Student: How can a small helical binder grip a surface where greasy side chains lie among charged ones and exposed backbone? The target is a MarR family transcriptional regulator from the Terrabacteria group.

The target sequence: MPTHYEGSEEERRSLDLYIKLVRASNRVFEAAHDGLEGLTPTQFGVLEALLHLGPQMPSQLAQKHLKSPNNMTSVLDGLEKLELVRRERCREDRRVLWIHLTEAGRELIAAEFPKHVRRVVDLTSALTPKEQQTLDSLLRKLGHQAA

The starting binder, a 79-residue minibinder: SKLEKVFNKLAKEYVKNFDKFKKKGMTVQDIQVDFMIKLVKELKKNGVELDYKKLEKLVNTDEFEELQFKLYSELQKLQ

A model of the two together, with the target as the first chain:
């Protein structure tokens, strides 16, 4: 849907692009995370990171998910209550905490992540491989400007 | 780099001792956590000043993530 803002062509073009970016991002994100076994998208992403990268400090997970340390603590509390992750504290420095999957957590995310990937592939298939490559490059460029 | 040297030396030790860890009932995740705890100790012994903030900064580098991923992938292949 084009914007109804009455401005210069540059202003309308930029606003239209921005609106479409936000709308498409929100729709794709929600569709990709539908039916995640009662997990929030952030919880799912934490399990995925642990599956592929191994144990992480909370700050590593917070950085990957653009969350504050307090938000990540809450996310990890929920995952630990579900018995999907475990916290391992360093005896020499009790501030140092390593997060890792339990066996139940590993089994859950190993089963669910391929389904998530399939959903992402299906969602992005609206674009040709060439269009996907172009969009990827453009999104990186926008991301660097906004940083 | 000092991180790479210490990391890789310790990683080779853990890869060589993988069967011993498995006999103790450790999962790959347990072994990797034990490695991370030991790595911090070894870095300090090798003159790397690591308070909590400096450790957070170190683990959030691309170099650390690549090293960690490579070790985890290798340990996964051994099980």
């Amino acid at each position: 849907m084009p914007t109804h803002y009455e401005g210069s062509e540059e202003e309308r073009r930029s606003l239209d692009l921005y609106i479409k970016l936000v709308r498409a991002s929100n729709r794709v994100f929600e569709a990709a995370h539908d039916g995640l076994e009662g997990l929030t998208p952030t919880q799912f992403g934490v399990l995925e990171a642990l599956l592929h990268l191994g144990p992480q400090m909370p700050s590593q997970l917070a950085q990957k998910h653009l969350k504050s340390p307090n938000n990540m603590t809450s996310v990890l509390d929920g995952l630990e209550k579900l018995e999907l992750v475990r916290r391992e504290r360093c005896r020499e420095d009790r501030r140092v905490l390593w997060i890792h999957l339990t066996e139940a957590g590993r089994e859950l995310i190993a089963a669910e992540f391929p389904k998530h990937v399939r959903r992402v592939v299906d969602l992005t298939s609206a674009l040709t491989p060439k269009e996907q490559q172009t969009l990827d490059s453009l999104l990186r460029k926008l991301g660097h400007q906004a940083a | 780099s000092k991180l790479e040297k210490v990391f890789n030396k310790l990683a080779k030790e853990y890869v060589k001792n993988f069967d011993k860890f498995k006999k103790k009932g450790m999962t790959v995740q347990d072994i990797q956590v034990d490695f991370m705890i030991k790595l911090v100790k070894e870095l300090k012994k090798n003159g790397v000043e690591l308070d909590y903030k400096k450790l957070e900064k170190l683990v959030n580098t691309d170099e650390f993530e690549e090293l960690q991923f490579k070790l985890y992938s290798e340990l996964q292949k051994l099980q």

Tutor: It has to cover the nonpolar parts without stranding polar groups that give up their water. All structures and outcomes here are computed, not measured. At the start, binder helix 2 lies by the target's Pro55, Trp98 and His100, helix 3 by its Met57 and Gln60, and helix 4 by its His52 and Leu53.

Student: The first mutant of the binder has leucine in place of Asp30 and alanine in place of Gln68. What happens?

Tutor: The predicted effect is strongly negative, and no reliable complex emerges. Asp30 only grazes the target, but Gln68 hydrogen-bonds to the target's Gln56, Gln60 and Pro55 backbone. Alanine cannot, though the paired edits leave the cause uncertain. The starting design stays.

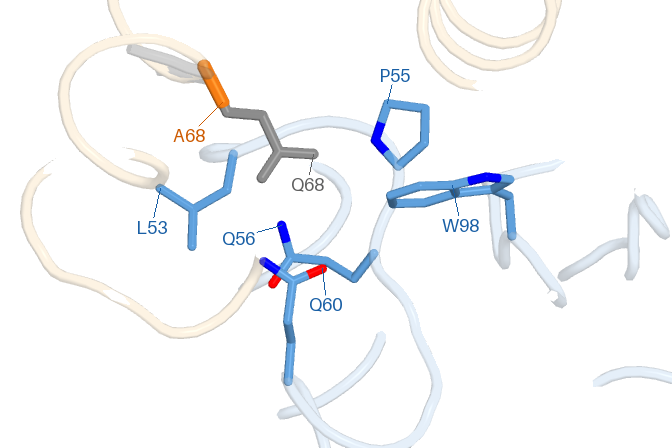
Alanine in place of Gln68, overlaid on the earlier pose near target Pro55, Gln56 and Gln60, with the old side chain gray, the new one orange and target residues blue. These views use one predicted model apiece and draw its polar contacts as dashes; the description keeps to bonds found in a majority of the models.

Student: What about arginine in place of Gln32?

Tutor: It is predicted to diminish binding and is dropped. Gln32 rests against the target's Pro55, whereas the mutant has no dependable placement. A long, charged side chain may be awkward beside that nonpolar ring.

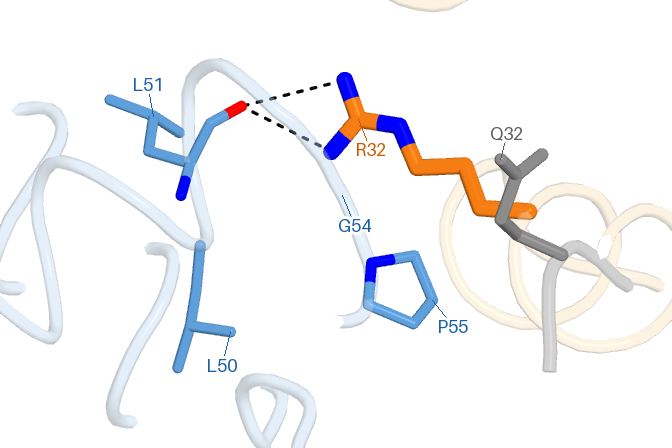
Arginine in place of Gln32, near target Gly54 and Pro55.

Student: And isoleucine in place of Val33, tryptophan in place of Tyr52 and phenylalanine in place of Gln68?

Tutor: Together they are predicted to be harmless, but bring no gain and are not kept. Isoleucine retains valine's neighbors. Tryptophan touches the target's Arg95 but loses its Met57 and Val96, while phenylalanine trades glutamine's hydrogen bonds for packing on target Pro55. Gains and losses may cancel.

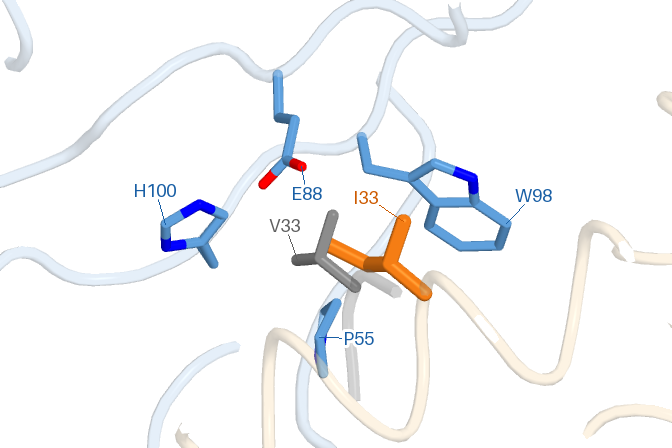
Isoleucine in place of Val33, near target Pro55, Glu88, Trp98 and His100.

Student: How does phenylalanine in place of Tyr72 fare?

Tutor: It is predicted to boost binding greatly, making this the best design so far. The helix 4 ring still lies on the target's His52, Leu53 and Gly54, though it leaves Pro55. Tyrosine's hydroxyl makes no hydrogen bond to the target, so removing it may spare the cost of burying a polar group. Elsewhere, binder Gln29 gains a hydrogen bond to the target's Leu101 backbone.

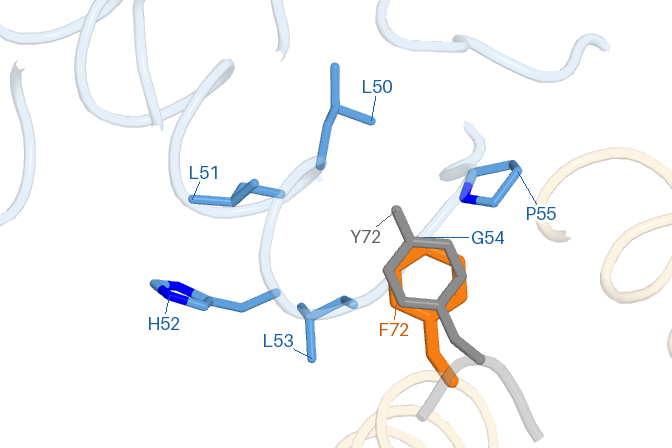
Phenylalanine in place of Tyr72, near target His52, Leu53, Gly54 and Pro55.

Student: On that design, what of arginine in place of Val33, glutamate in place of Lys41 and arginine in place of Glu56?

Tutor: The combination is predicted to be harmful and is set aside. Valine packs against the target's Pro55 and Trp98; arginine leaves both and nears target Arg86, a like charge. Position 41 loses its faint contact, and position 56 its hydrogen bond to target Ser59. Any of these could contribute.

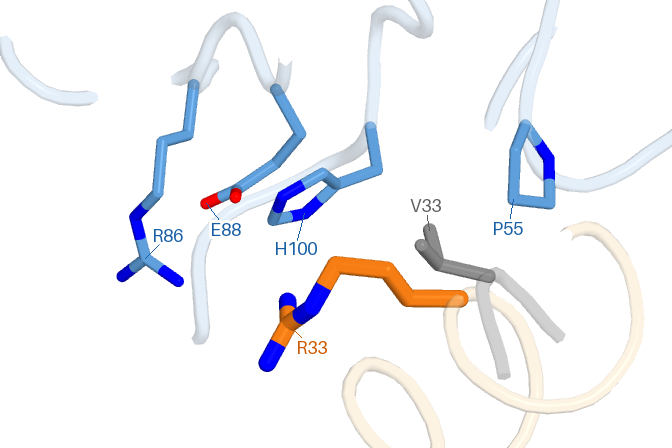
Arginine in place of Val33, near target Arg86, Glu88 and His100.

Student: Suppose we put leucine in place of Lys41 and lysine in place of Glu65.

Tutor: Predicted binding diminishes sharply, with no trustworthy complex, so neither stays. Lys41 hardly reaches the target, but Glu65 lies on its Leu53 and forms a salt bridge with its Lys64. Turning that attraction into repulsion is a plausible cause, though not an isolated one.

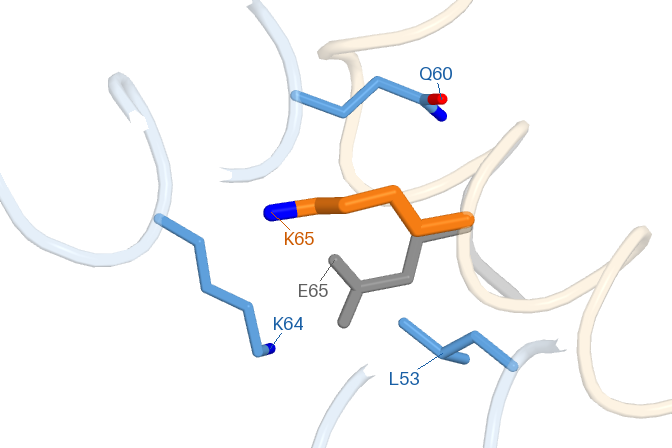
Lysine in place of Glu65, near target Leu53, Gln60 and Lys64.

Student: What about phenylalanine in place of Tyr52, glutamine in place of Glu65 and arginine in place of Gln68?

Tutor: The predicted effect is negative, and the mutant is discarded. Phenylalanine preserves the packing on the target's Met57, Arg95 and Val96. Neutral Gln65, however, loses the salt bridge, and Arg68 holds the target's Pro55 backbone while releasing its Gln56 and Gln60.

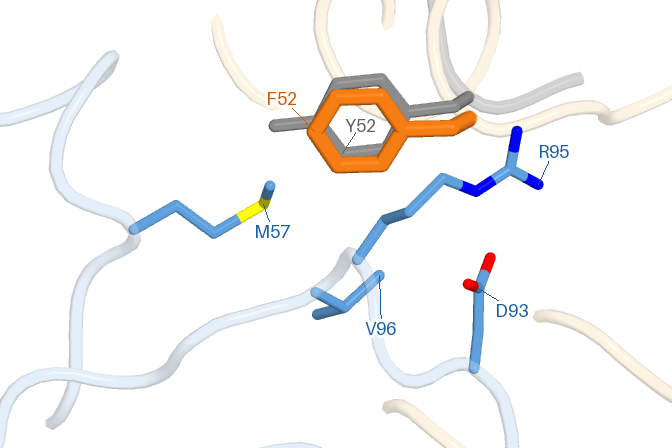
Phenylalanine in place of Tyr52, near target Met57, Arg95 and Val96.

Student: And lysine in place of Gln29, alanine in place of Val33 and histidine in place of Leu55?

Tutor: This set is predicted to be very harmful and is not kept. Gln29 bonds to the target's Leu101 backbone, Val33 covers its Pro55 and Trp98, and Leu55 just brushes its Val96. Added charge or lost nonpolar bulk could matter, but the mutant's position is too uncertain to tell.

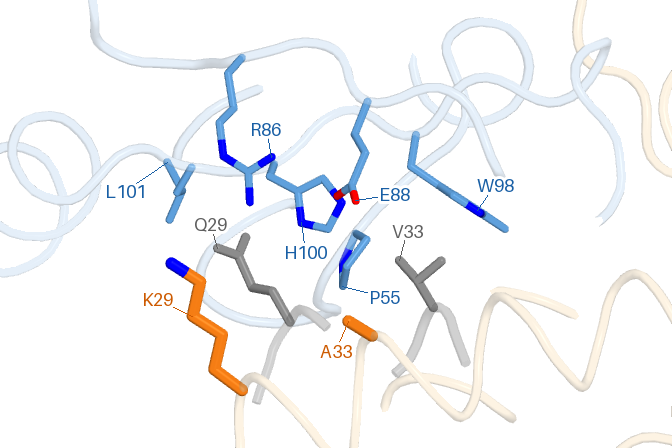
Lysine in place of Gln29 and alanine in place of Val33, near target Pro55, Trp98, His100 and Leu101.

Student: What does arginine in place of Gln68 do alone?

Tutor: It is predicted to diminish binding, so glutamine stays. Again the bond to the target's Pro55 backbone survives while those to its Gln56 and Gln60 vanish, and binder Phe69 slips off target His52. Arginine's long, charged side chain seems to fit this spot less well than a neutral amide.

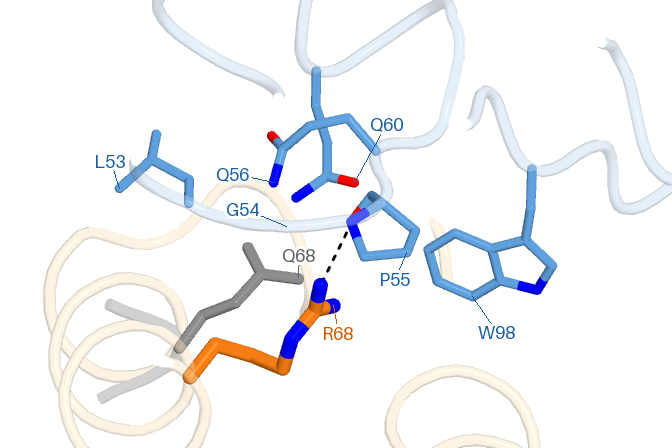
Arginine in place of Gln68, near target Pro55, Gln56 and Gln60.

Student: How about leucine in place of Val28 and aspartate in place of Ile37?

Tutor: The predicted effect is positive, and both enter the best design so far. Isoleucine merely packs on the target's Cys90 and Glu92. Aspartate packs on Cys90 and Arg91 and hydrogen-bonds to Trp98 and the Arg91 backbone, so this target loop offers partners for a polar group. Leu28 only skims target Arg106, but the credit cannot be divided.

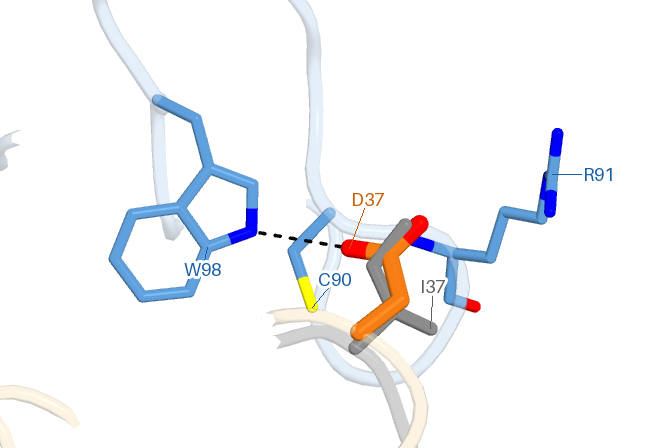
Aspartate in place of Ile37, near target Cys90, Arg91 and Trp98.

Student: From there, what of glutamate in place of Asp37, phenylalanine in place of Tyr52 and methionine in place of Gln76?

Tutor: They are predicted to diminish binding severely and are dropped. Glutamate keeps the bond to the target's Trp98 but loses its Arg91. Phe52 packs as tyrosine does, and position 76 remains at the fringe.

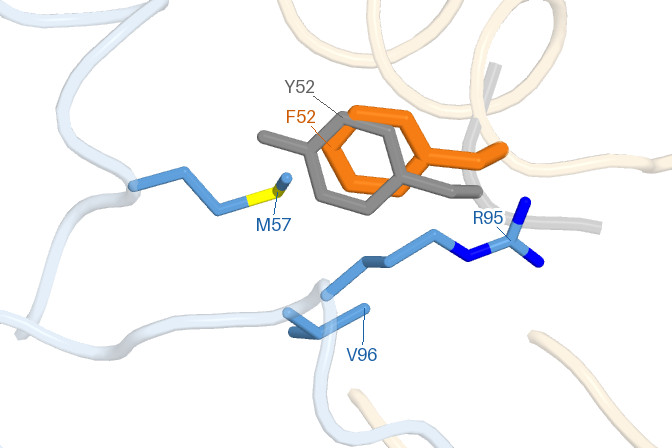
Phenylalanine in place of Tyr52, beside target Met57, Arg95 and Val96.

Student: And glutamate in place of Asp37 by itself?

Tutor: That is predicted to be very harmful too, so aspartate remains. Glutamate still touches the target's Cys90, but the hydrogen bonds to its Arg91 backbone and Trp98 are gone. The charge is unchanged, which suggests that the extra carbon misplaces the carboxylate in this design.

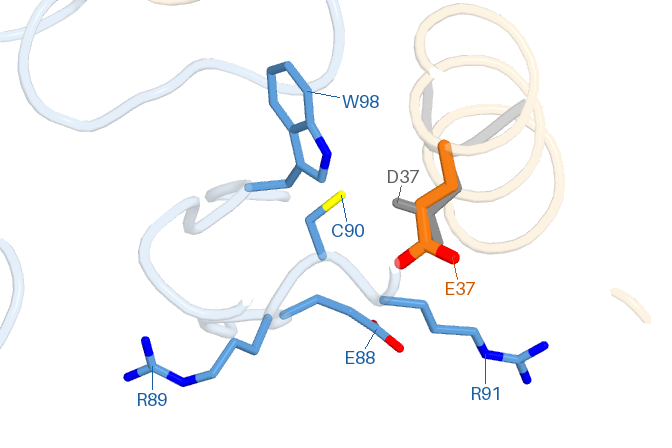
Glutamate in place of Asp37, near target Cys90, Arg91 and Trp98.

Student: What happens with glycine in place of Asp37, methionine in place of Tyr52 and tyrosine in place of Phe64?

Tutor: The predicted effect is heavily negative, with no credible arrangement of the chains, and none is kept. Glycine removes aspartate's hydrogen-bonding group and can loosen a helix. Methionine removes the ring lying on the target's Met57, Arg95 and Val96. Phe64 has little target contact to lose.

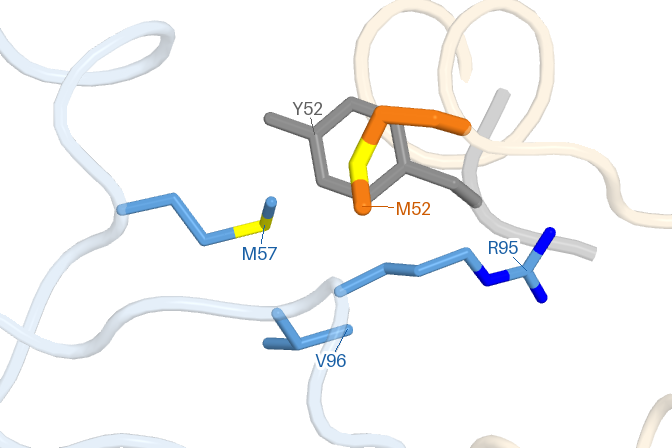
Methionine in place of Tyr52, near target Met57, Arg95 and Val96.

Student: And valine in place of Gln32, leucine in place of Asp51 and lysine in place of Glu56?

Tutor: A large drop in binding is predicted, so these go too. Valine still meets the target's Pro55, leucine loses a marginal contact with its Arg95, and lysine touches its Ser59 without glutamate's hydrogen bond. Such modest changes do not fully explain the size of the drop.

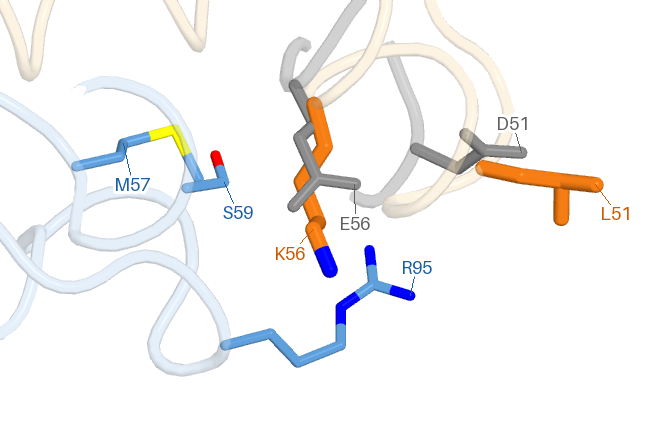
Lysine in place of Glu56 and leucine in place of Asp51, near target Met57, Ser59 and Arg95.

Student: What about isoleucine in place of Val33, asparagine in place of Asp37 and phenylalanine in place of Tyr52?

Tutor: These are predicted to be harmless, leaving the best design so far unchanged. Isoleucine adds contact with the target's Trp98, and phenylalanine keeps tyrosine's partners. Asparagine, about aspartate's size, loses the backbone bond to target Arg91 but retains the packing and the Trp98 bond. In this company, a charge at 37 appears dispensable.

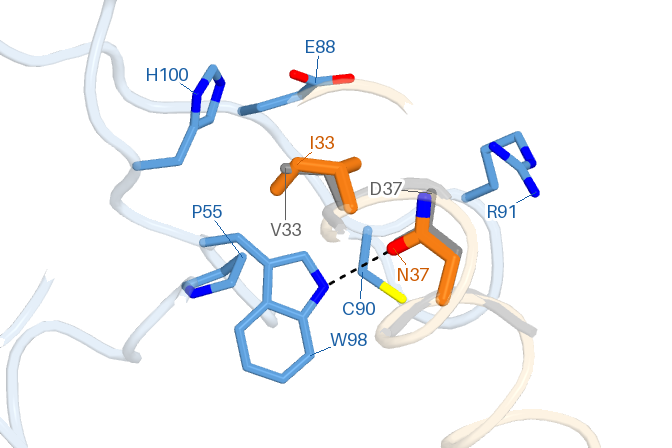
Asparagine in place of Asp37 and isoleucine in place of Val33, near target Pro55, Cys90, Arg91 and Trp98.

Student: How does asparagine in place of Phe69 do?

Tutor: It is predicted to be harmful, so phenylalanine stays. The ring spans the target's His52 and Leu53, while asparagine reaches only Leu53. A small polar group probably covers this patch poorly.

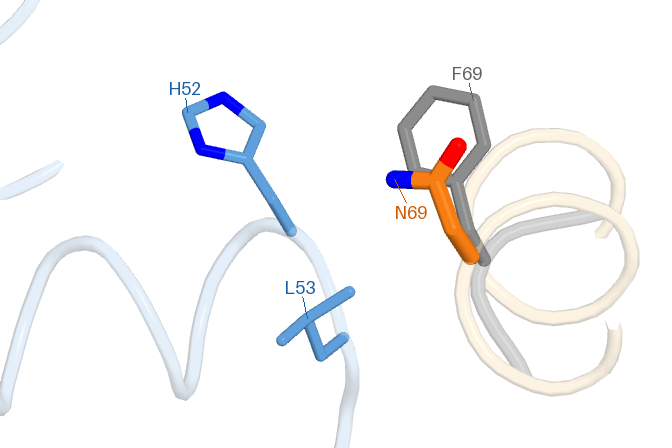
Asparagine in place of Phe69, near target His52 and Leu53.

Student: And asparagine in place of Gln29, tyrosine in place of Glu49 and lysine in place of Leu50?

Tutor: The trio is predicted to be helpful and gives the new best design so far. Gln29 only packs on the target's Leu101. The shorter asparagine also hydrogen-bonds to the backbone of target Leu101 and Thr102, and to Glu103 and Arg106. Nearby, binder Thr27 engages target Glu103. Loop positions 49 and 50 make little or no contact, so Asn29 is the likeliest contributor, though it is not tested alone.

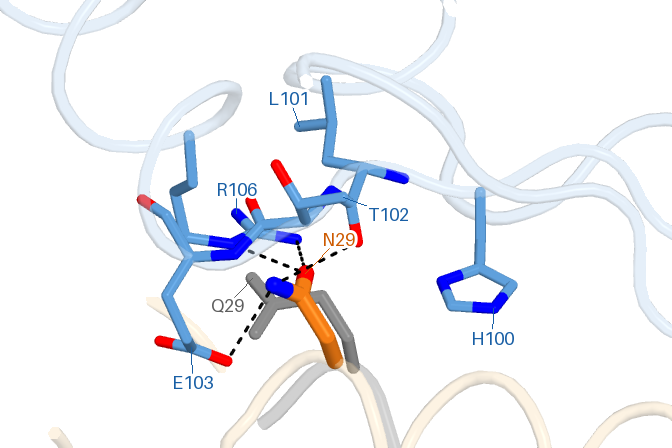
Asparagine in place of Gln29, near target Leu101, Thr102, Glu103 and Arg106.

Student: What does glutamate in place of Asp37 do in this setting?

Tutor: Here it is predicted to be harmless, though it is not adopted. Aspartate now has a salt bridge with the target's Arg91 and a bond to its Trp98. Glutamate gives up both but reaches the Arg91 backbone. Its cost therefore seems to depend on the rest of the binder, perhaps because the contacts around Asn29 steady the helix.

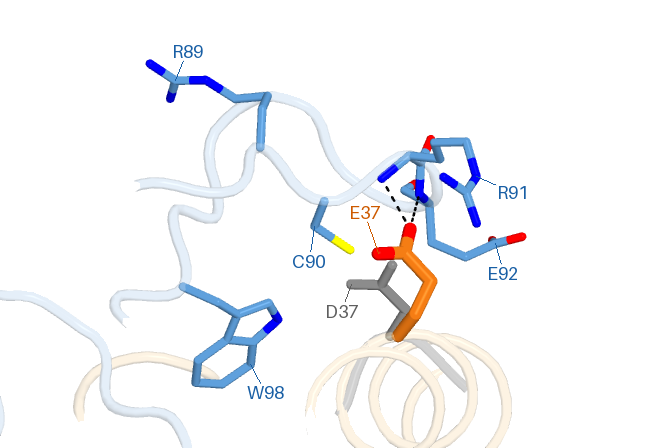
Glutamate in place of Asp37, beside target Cys90, Arg91 and Trp98.

Student: And asparagine in place of Gln68?

Tutor: The predicted effect is neutral, and glutamine is retained. Glutamine bonds to the target's Gln56 and Gln60 and the backbone of its Leu53 and Pro55, while asparagine scarcely touches the target. The contacts do not explain this tolerance, which warns against treating every hydrogen bond as essential.

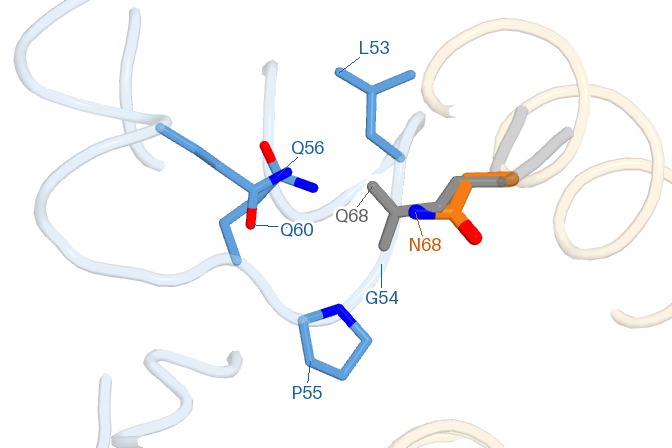
Asparagine in place of Gln68, near target Leu53, Pro55, Gln56 and Gln60.

Student: Which design is best overall?

Tutor: The one carrying Leu28, Asn29, Asp37, Tyr49, Lys50 and Phe72. It is predicted to bind far better than the start, with a confidently modelled interface.

Its sequence: SKLEKVFNKLAKEYVKNFDKFKKKGMTLNDIQVDFMDKLVKELKKNGVYKDYKKLEKLVNTDEFEELQFKLFSELQKLQ

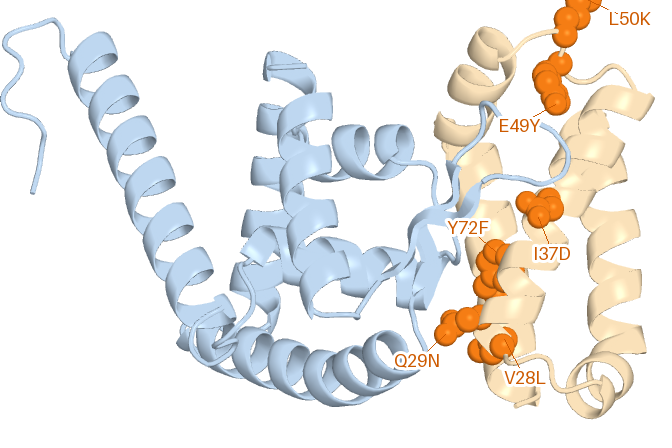
The final complex, with the target pale blue, the binder pale orange and side chains that differ from the start as orange spheres.

Student: So what does this target want from a binder?

Tutor: The predictions favor phenylalanines at binder positions 69 and 72, covering the target from His52 to Pro55. On helix 2 they favor short polar side chains: asparagine at 29 for target Leu101 through Arg106, and aspartate at 37 for target Arg91 and Trp98, with valine or isoleucine at 33 between them. The favored designs also keep an aromatic ring at 52, glutamate at 56 by target Ser59, glutamate at 65 by target Lys64, and a neutral residue such as glutamine at 68.

They disfavor arginine at 32 or 68, asparagine at 69 and tyrosine's hydroxyl at 72, and glutamate at 37 is risky. Positive charges at 33, 56 and 65 also look unpromising, although that evidence comes only from combined edits.